# Substitutions in a minibinder against staphylococcal single-stranded DNA-binding protein

The target is single-stranded DNA-binding protein from Staphylococcus.

Target sequence: MINKVIYSGRIATDLKLRKSKNDKSYVFFNIAVPRQFDNDRTDFINCVVWGKQAESLVNYQSKGNLIILEGSTETYKKDNINMSRCLVEKIIFLENKKDYVAEDDINDEFISADDLPF

Starting binder sequence: GRPRLVNVGSLSDVVAGPRTDEEVRERFSALLREMEAELRRSGRGSPRILREARRIFERAVEAALRELRRRQAQ

Backbone model:
């Protein structure tokens, strides 16, 4: 059985470091992934990253930064609805935090939660 | 415009097509070459980034080949 995904795209949400009840660091975020064969569509993938990589993500990256990640799909329930997210296993940072500048006034390219079909 | 990197998605979907080890390897080699070209074109093709991207694709090939062998053993 294989459960592995590889995505590249831009971080689509603000990054906030959180702590679990077991005192483990984590970050939930979305990655905006353009479809390679359908240029009019972008997928927004729910992701979670744990531990040192979560801390590094918040320290060295922000919304709009380009990354490559490898992970697996995991499922969970929210209000009795089956949901899924990407459990991140490896991230490559392609930009420095300071390199992503000056798209605040034109960032329609990053779909917000209000633009999601659900 | 903005750089558009190669995206694989779920490996279960990718291996549904290829039937031999060589087909799997060629598919991922083509994806890796495309990724490397875009990384270089966008100015992000440092030796470290290229090495890390290559390792991700190598792990993906290994996982895909294990799945293919599992199907053949059934």
């Amino acid at each position: 059985m294989i459960n592995k995904v590889i995505y590249s795209g831009r971080i689509a949400t603000d990054l906030k470091l959180r702590k679990s009840k077991n005192d483990k660091s984590y970050v939930f975020f979305n990655i905006a992934v353009p479809r390679q064969f359908d240029n009019d569509r972008t997928d927004f993938i729910n992701c979670v990253v744990w531990g040192k990589q979560a801390e590094s993500l918040v320290n060295y990256q922000s919304k709009g930064n380009l990354i490559i990640l490898e992970g697996s799909t995991e499922t969970y329930k929210k209000d009795n609805i089956n949901m899924s997210r990407c459990l991140v296993e490896k991230i490559i940072f392609l930009e420095n935090k300071k390199d992503y500048v000056a798209e605040d006034d034109i960032n329609d390219e990053f779909i917000s939660a209000d633009d999601l079909p659900f | 415009g903005r750089p558009r990197l190669v995206n694989v998605g779920s490996l279960s979907d990718v291996v549904a097509g290829p039937r031999t080890d060589e087909e799997v390897r060629e598919r991922f080699s083509a994806l890796l070459r495309e990724m490397e070209a875009e990384l270089r074109r966008s100015g992000r093709g440092s030796p470290r980034i290229l090495r890390e991207a290559r390792r991700i694709f190598e792990r993906a090939v290994e996982a895909a080949l294990r799945e293919l062998r599992r199907r053949q053993a059934q």

All structures and binding outcomes described here are computed predictions, not measurements.

## 1. Ala53→Val

Ala53, in the binder's third helix, only grazes target Ile92. The substitution seems to enhance predicted affinity greatly over the starting binder, and this mutant becomes the working design. Val53 lightly touches target Ile68 and Ile92, while binder Arg2 gains contact with target Arg10. The larger side chain probably fills space beside the two isoleucines.

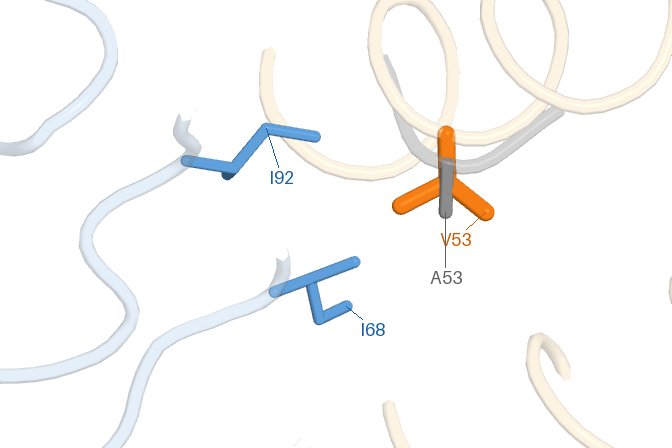
Ala53→Val beside target Ile68 and Ile92, with the old side chain gray, the new one orange and target residues blue. Dashes in these pictures mark polar contacts in a single prediction; a bond that most other predictions lack is treated as absent in the text.

## 2. Val8→Ile + Leu11→Gln

Val8, in the binder's strand, rests on target Ile6 and pairs with its backbone. Leu11, in the first helix, contacts target Ile2, Lys4 and Ile6 and shares a backbone hydrogen bond with Lys4. Predicted affinity declines steeply from the working design. No reliable complex emerges, plausibly because polar glutamine suits the isoleucines poorly, although the bulkier Ile8 may contribute.

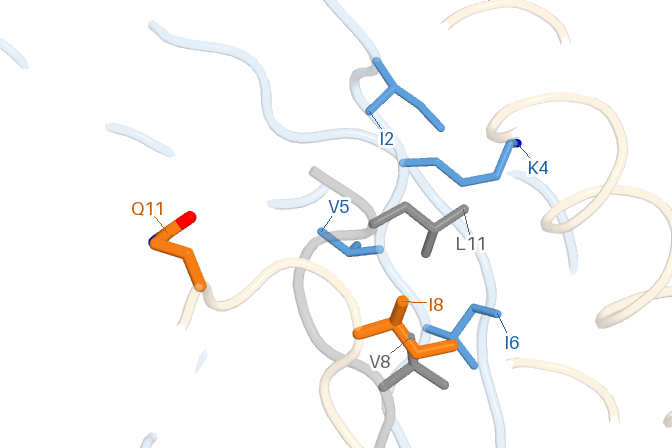
Val8→Ile + Leu11→Gln overlaid on the earlier pose, with target Ile2, Lys4, Val5 and Ile6.

## 3. Gly9→Val + Arg59→Tyr

Binder strand residue Gly9 pairs with the backbone of target Ile6, and third-helix Arg59 forms a salt bridge with target Glu70. The pair appears to impair modelled binding severely. The mutant has no dependable placement. Crowding of the paired strands and loss of the salt bridge are both possible causes.

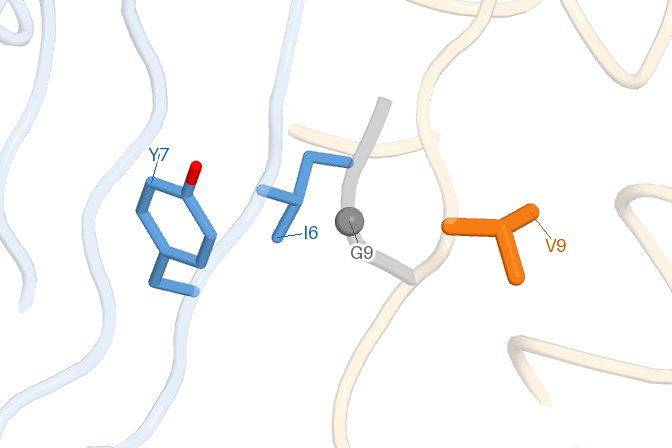
Gly9→Val beside target Ile6 and Tyr7.

## 4. Leu11→Asp

Binder Leu11, which lies against target Ile2, Lys4 and Ile6, now changes alone. In short, much worse binding is expected. No convincing bound arrangement is found. Although aspartate could attract the lysine, this site seems to need leucine's hydrophobic contact.

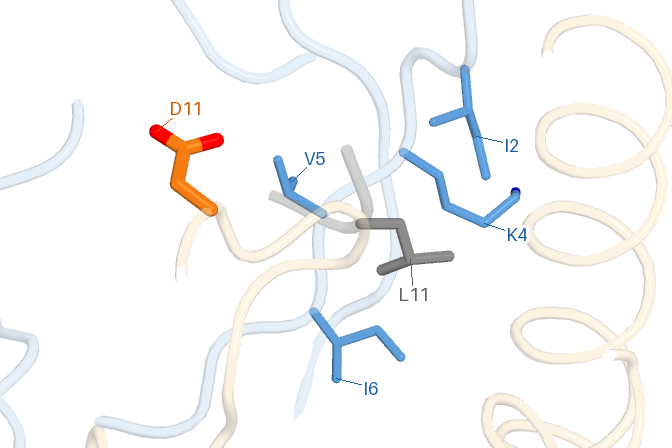
Leu11→Asp overlaid on the earlier pose, with target Ile2, Lys4, Val5 and Ile6.

## 5. Leu39→Gln

Leu39, in the binder's second helix, leans on target Leu94. After the substitution, the binder is predicted to hold the target far more loosely than the working design does. Its position becomes uncertain, suggesting that a polar amide cannot replace the contact between two leucines.

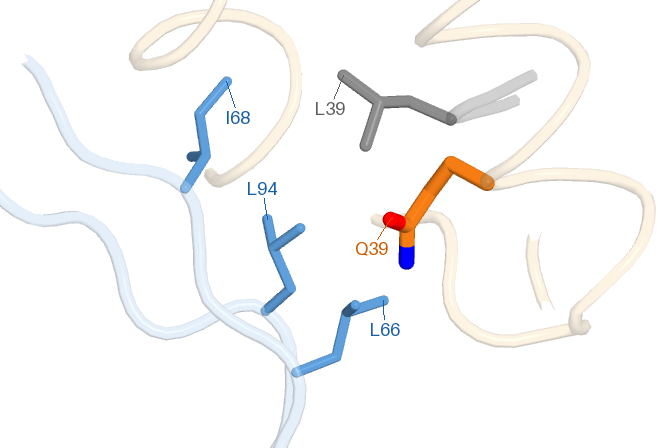
Leu39→Gln beside target Leu66, Ile68 and Leu94.

## 6. Ser12→Ala + Asp21→Glu

Ser12, in the binder's first helix, brushes target Ile2, while second-helix Asp21 has no persistent target contact. Together the substitutions seem to enhance predicted affinity, and both enter the working design. Ala12 still only brushes Ile2, and Glu21 gains no lasting partner. Binder Arg2 loses contact with target Arg10, and binder Asn7 loses contact with target Tyr7 and a hydrogen bond to target Ser8. These changes do not explain the gain.

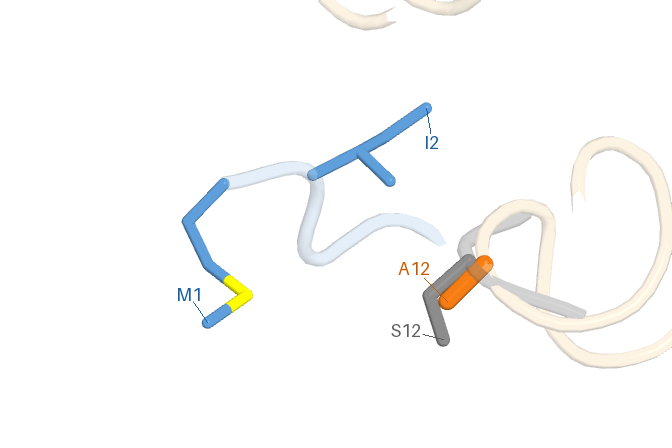
Ser12→Ala beside target Met1 and Ile2.

## 7. Gly9→Leu + Ile49→Leu

Binder Gly9 hydrogen-bonds to the backbone of target Ile6, and third-helix Ile49 sits against target Ile92 and Leu94. The combination appears to impair computed binding greatly. No trustworthy complex results. As with valine, a side chain at position 9 may obstruct strand pairing, but neither mutant isolates that effect.

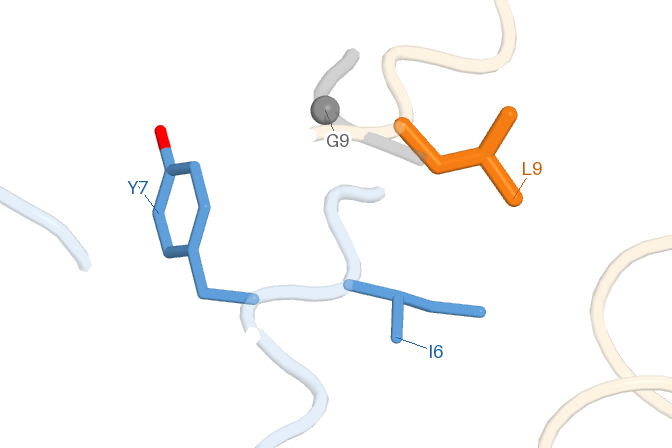
Gly9→Leu beside target Ile6 and Tyr7.

## 8. Val6→Pro

Binder loop residue Val6 hydrogen-bonds through its backbone to target Ser8. The prediction, in brief, is little change in binding, so the working design keeps valine. Pro6 preserves the bond, suggesting that the backbone matters more here than the side chain.

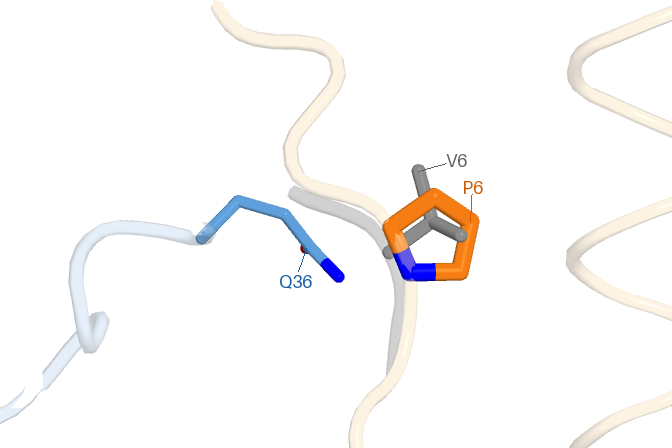
Val6→Pro near target Gln36.

## 9. Arg4→Thr + Leu5→Arg

In the same binder loop, Arg4 currently has no stable partner, whereas Leu5 nestles against target Ser8, Leu66 and Ile68. With both replaced, the binder is expected to grip much more loosely than the working design. It finds no well-defined position. Placing charged arginine on a largely hydrophobic patch is a likely cause, though Thr4 may share responsibility.

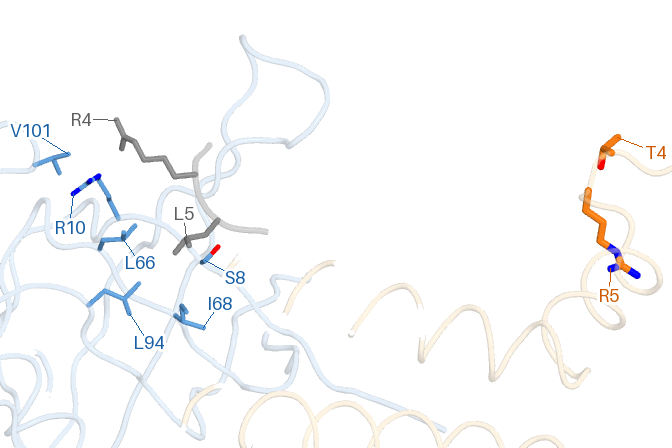
Arg4→Thr + Leu5→Arg overlaid on the earlier pose, with target residues including Ser8, Arg10, Leu66 and Ile68.

## 10. Asn7→Ile

Asn7, just before the binder's strand, touches target Val33. The substitution seems to diminish predicted affinity sharply. The mutant cannot be placed reliably, and the Val33 contact offers no explanation. Asparagine may support a loop shape or polar interaction that branched, nonpolar isoleucine cannot.

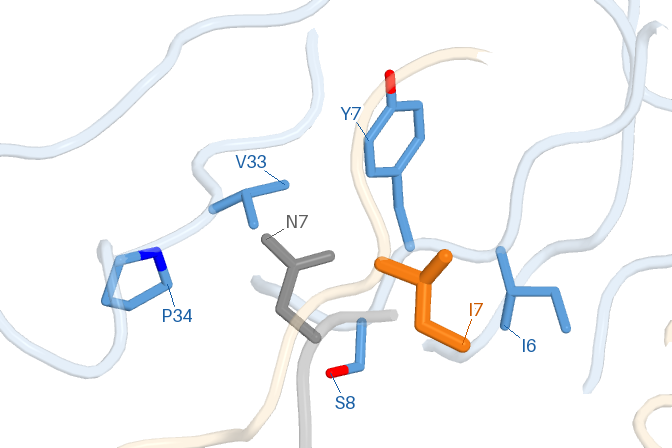
Asn7→Ile overlaid on the earlier pose, with target Ile6, Tyr7, Ser8, Val33 and Pro34.

## 11. Val8→Ala + Gly43→His

Binder Val8 rests on target Ile6, while loop residue Gly43 makes no consistent target contact. Computed affinity shows a large decline from the working design. The bound geometry is unresolved. Alanine may cover Ile6 too little, or histidine may strain a loop that needs glycine's flexibility.

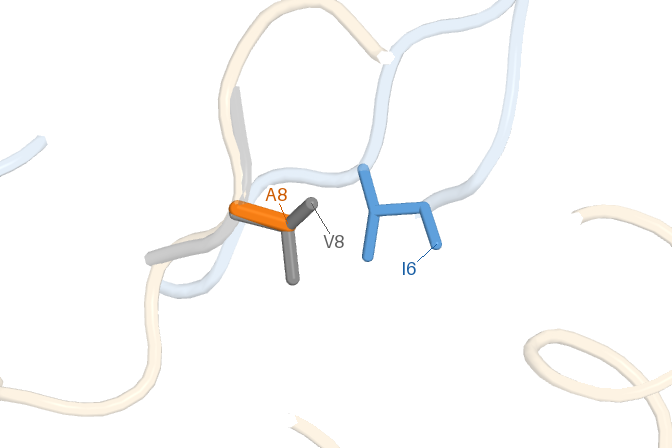
Val8→Ala beside target Ile6.

## 12. Leu11→Asp + Val14→Ile

In the binder's first helix, Leu11 contacts target Ile2, Lys4 and Ile6, and Val14 has no regular partner. The pair appears to impair predicted binding heavily. No credible complex forms in the model. Asp11 alone had a similar effect, so it probably suffices to explain this one.

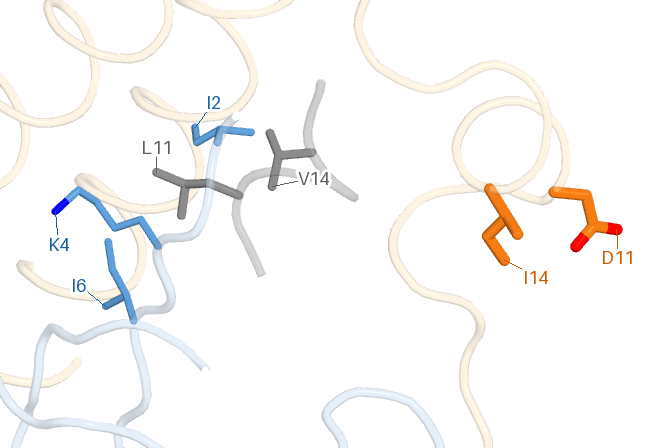
Leu11→Asp + Val14→Ile overlaid on the earlier pose, with target Ile2, Lys4 and Ile6.

## 13. Val53→Ile + Ala64→Ser

In the binder's third helix, Val53 just reaches target Ile68 and Ile92, and Ala64 skims target Ile2. Put briefly, better binding is predicted, and the working design takes both substitutions. Ile53 now settles against Ile68, while Ser64 still only skims Ile2. Binder Arg2 regains target Arg10, and binder Arg44 loses target Leu66. Fuller hydrophobic packing at position 53 would fit the first mutant, but the two substitutions are not tested separately.

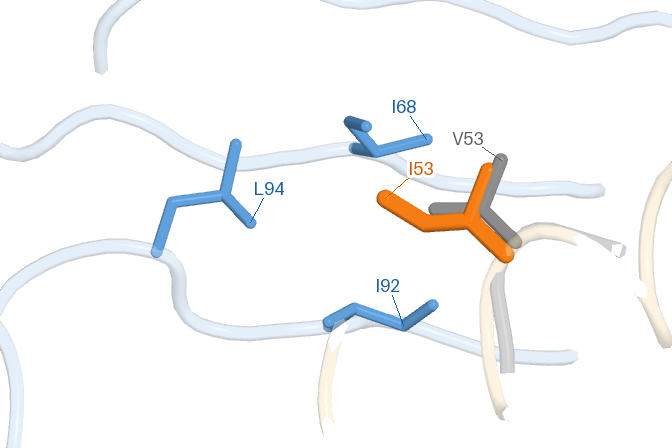
Val53→Ile beside target Ile68, Ile92 and Leu94.

## 14. Ile56→Gln + Arg70→Leu

Also in the binder's third helix, Ile56 meets target Ile6, Glu70, Lys90 and Ile92, while Arg70 hardly reaches target Met1. After these substitutions, the modelled hold on the target is far looser than the working design's. No clear binding mode remains. Loss of the well-embedded hydrophobic Ile56 seems the likelier cause, although it is not isolated.

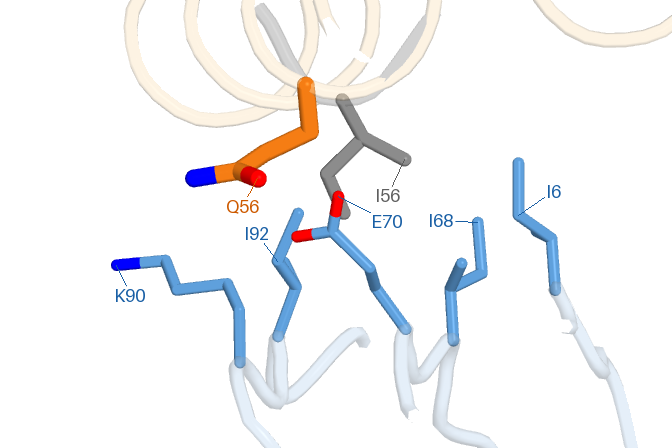
Ile56→Gln overlaid on the earlier pose, with target Ile6, Ile68, Glu70, Lys90 and Ile92.

## 15. Leu5→Met + Val8→Thr

Binder Leu5 contacts target Ser8, Leu66 and Ile68, and binder Val8 contacts target Ile6. The substitutions seem to diminish predicted affinity greatly. The mutant lacks a reliable placement despite similar side-chain sizes. Threonine's hydroxyl may suit Ile6 poorly, or flexible methionine may fit less snugly than leucine.

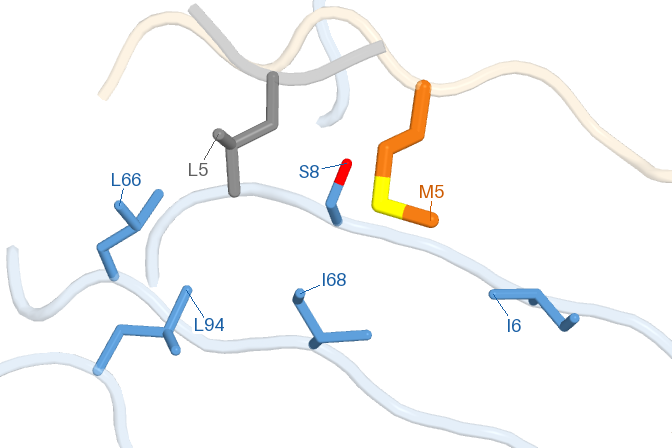
Leu5→Met overlaid on the earlier pose, with target Ile6, Ser8, Leu66, Ile68 and Leu94.

## 16. Arg4→Ala + Met35→Phe

Binder Arg4 now hydrogen-bonds to target Asn39 and the backbone of target Arg35, and second-helix Met35 touches target Ile68. Predicted affinity falls far below that of the working design. Ala4 makes no lasting contact, while Phe35 meets target Ser8 and Ile68. Binder Arg2 and Pro3 leave target Arg10 and Leu66, respectively, and binder Arg44 regains Leu66. The lost hydrogen bonds, the bulky ring or both may unseat the binder's N-terminal loop.

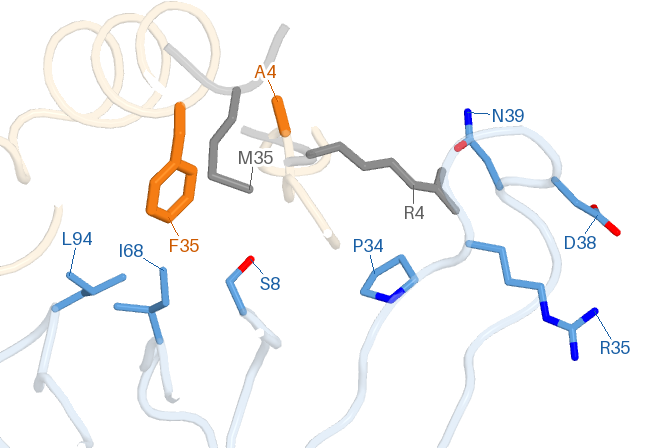
Arg4→Ala + Met35→Phe with target residues including Ser8, Arg35, Asn39 and Ile68.

## Final design and target preferences

The best design is mutant 13, which carries Ser12→Ala + Asp21→Glu + Ala53→Ile + Ala64→Ser relative to the start and is predicted to bind far better.

Final binder sequence: GRPRLVNVGSLADVVAGPRTEEEVRERFSALLREMEAELRRSGRGSPRILREIRRIFERAVEASLRELRRRQAQ

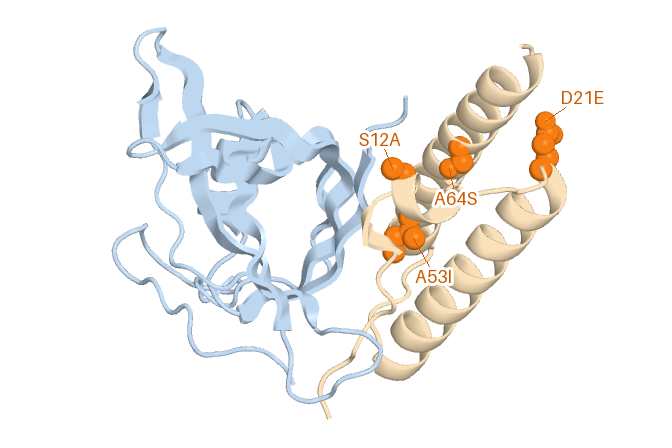
The final complex, with the target pale blue, the binder pale orange and side chains that differ from the start as orange spheres.

The predictions favor hydrophobic coverage of target Ile2, Ile6, Leu66, Ile68, Ile92 and Leu94, supplied by binder Leu5, Val8, Leu11, Met35, Leu39, Ile49, Ile53 and Ile56. Single substitutions give the clearest support for nonpolar residues at 11 and 39, a branched aliphatic residue over alanine at 53, and asparagine over isoleucine at 7.

The favored design also retains backbone pairing from binder Gly9 and Leu11 to target Ile6 and Lys4, salt bridges from binder Arg44 and Arg59 to target Glu95 and Glu70, and the hydrogen bonds of binder Arg4. Binder position 6 tolerates proline. The predictions argue against polar or charged residues at the hydrophobic positions and, less certainly because the evidence comes from paired substitutions, against bulk at binder position 9 or replacement of Leu5 and Val8.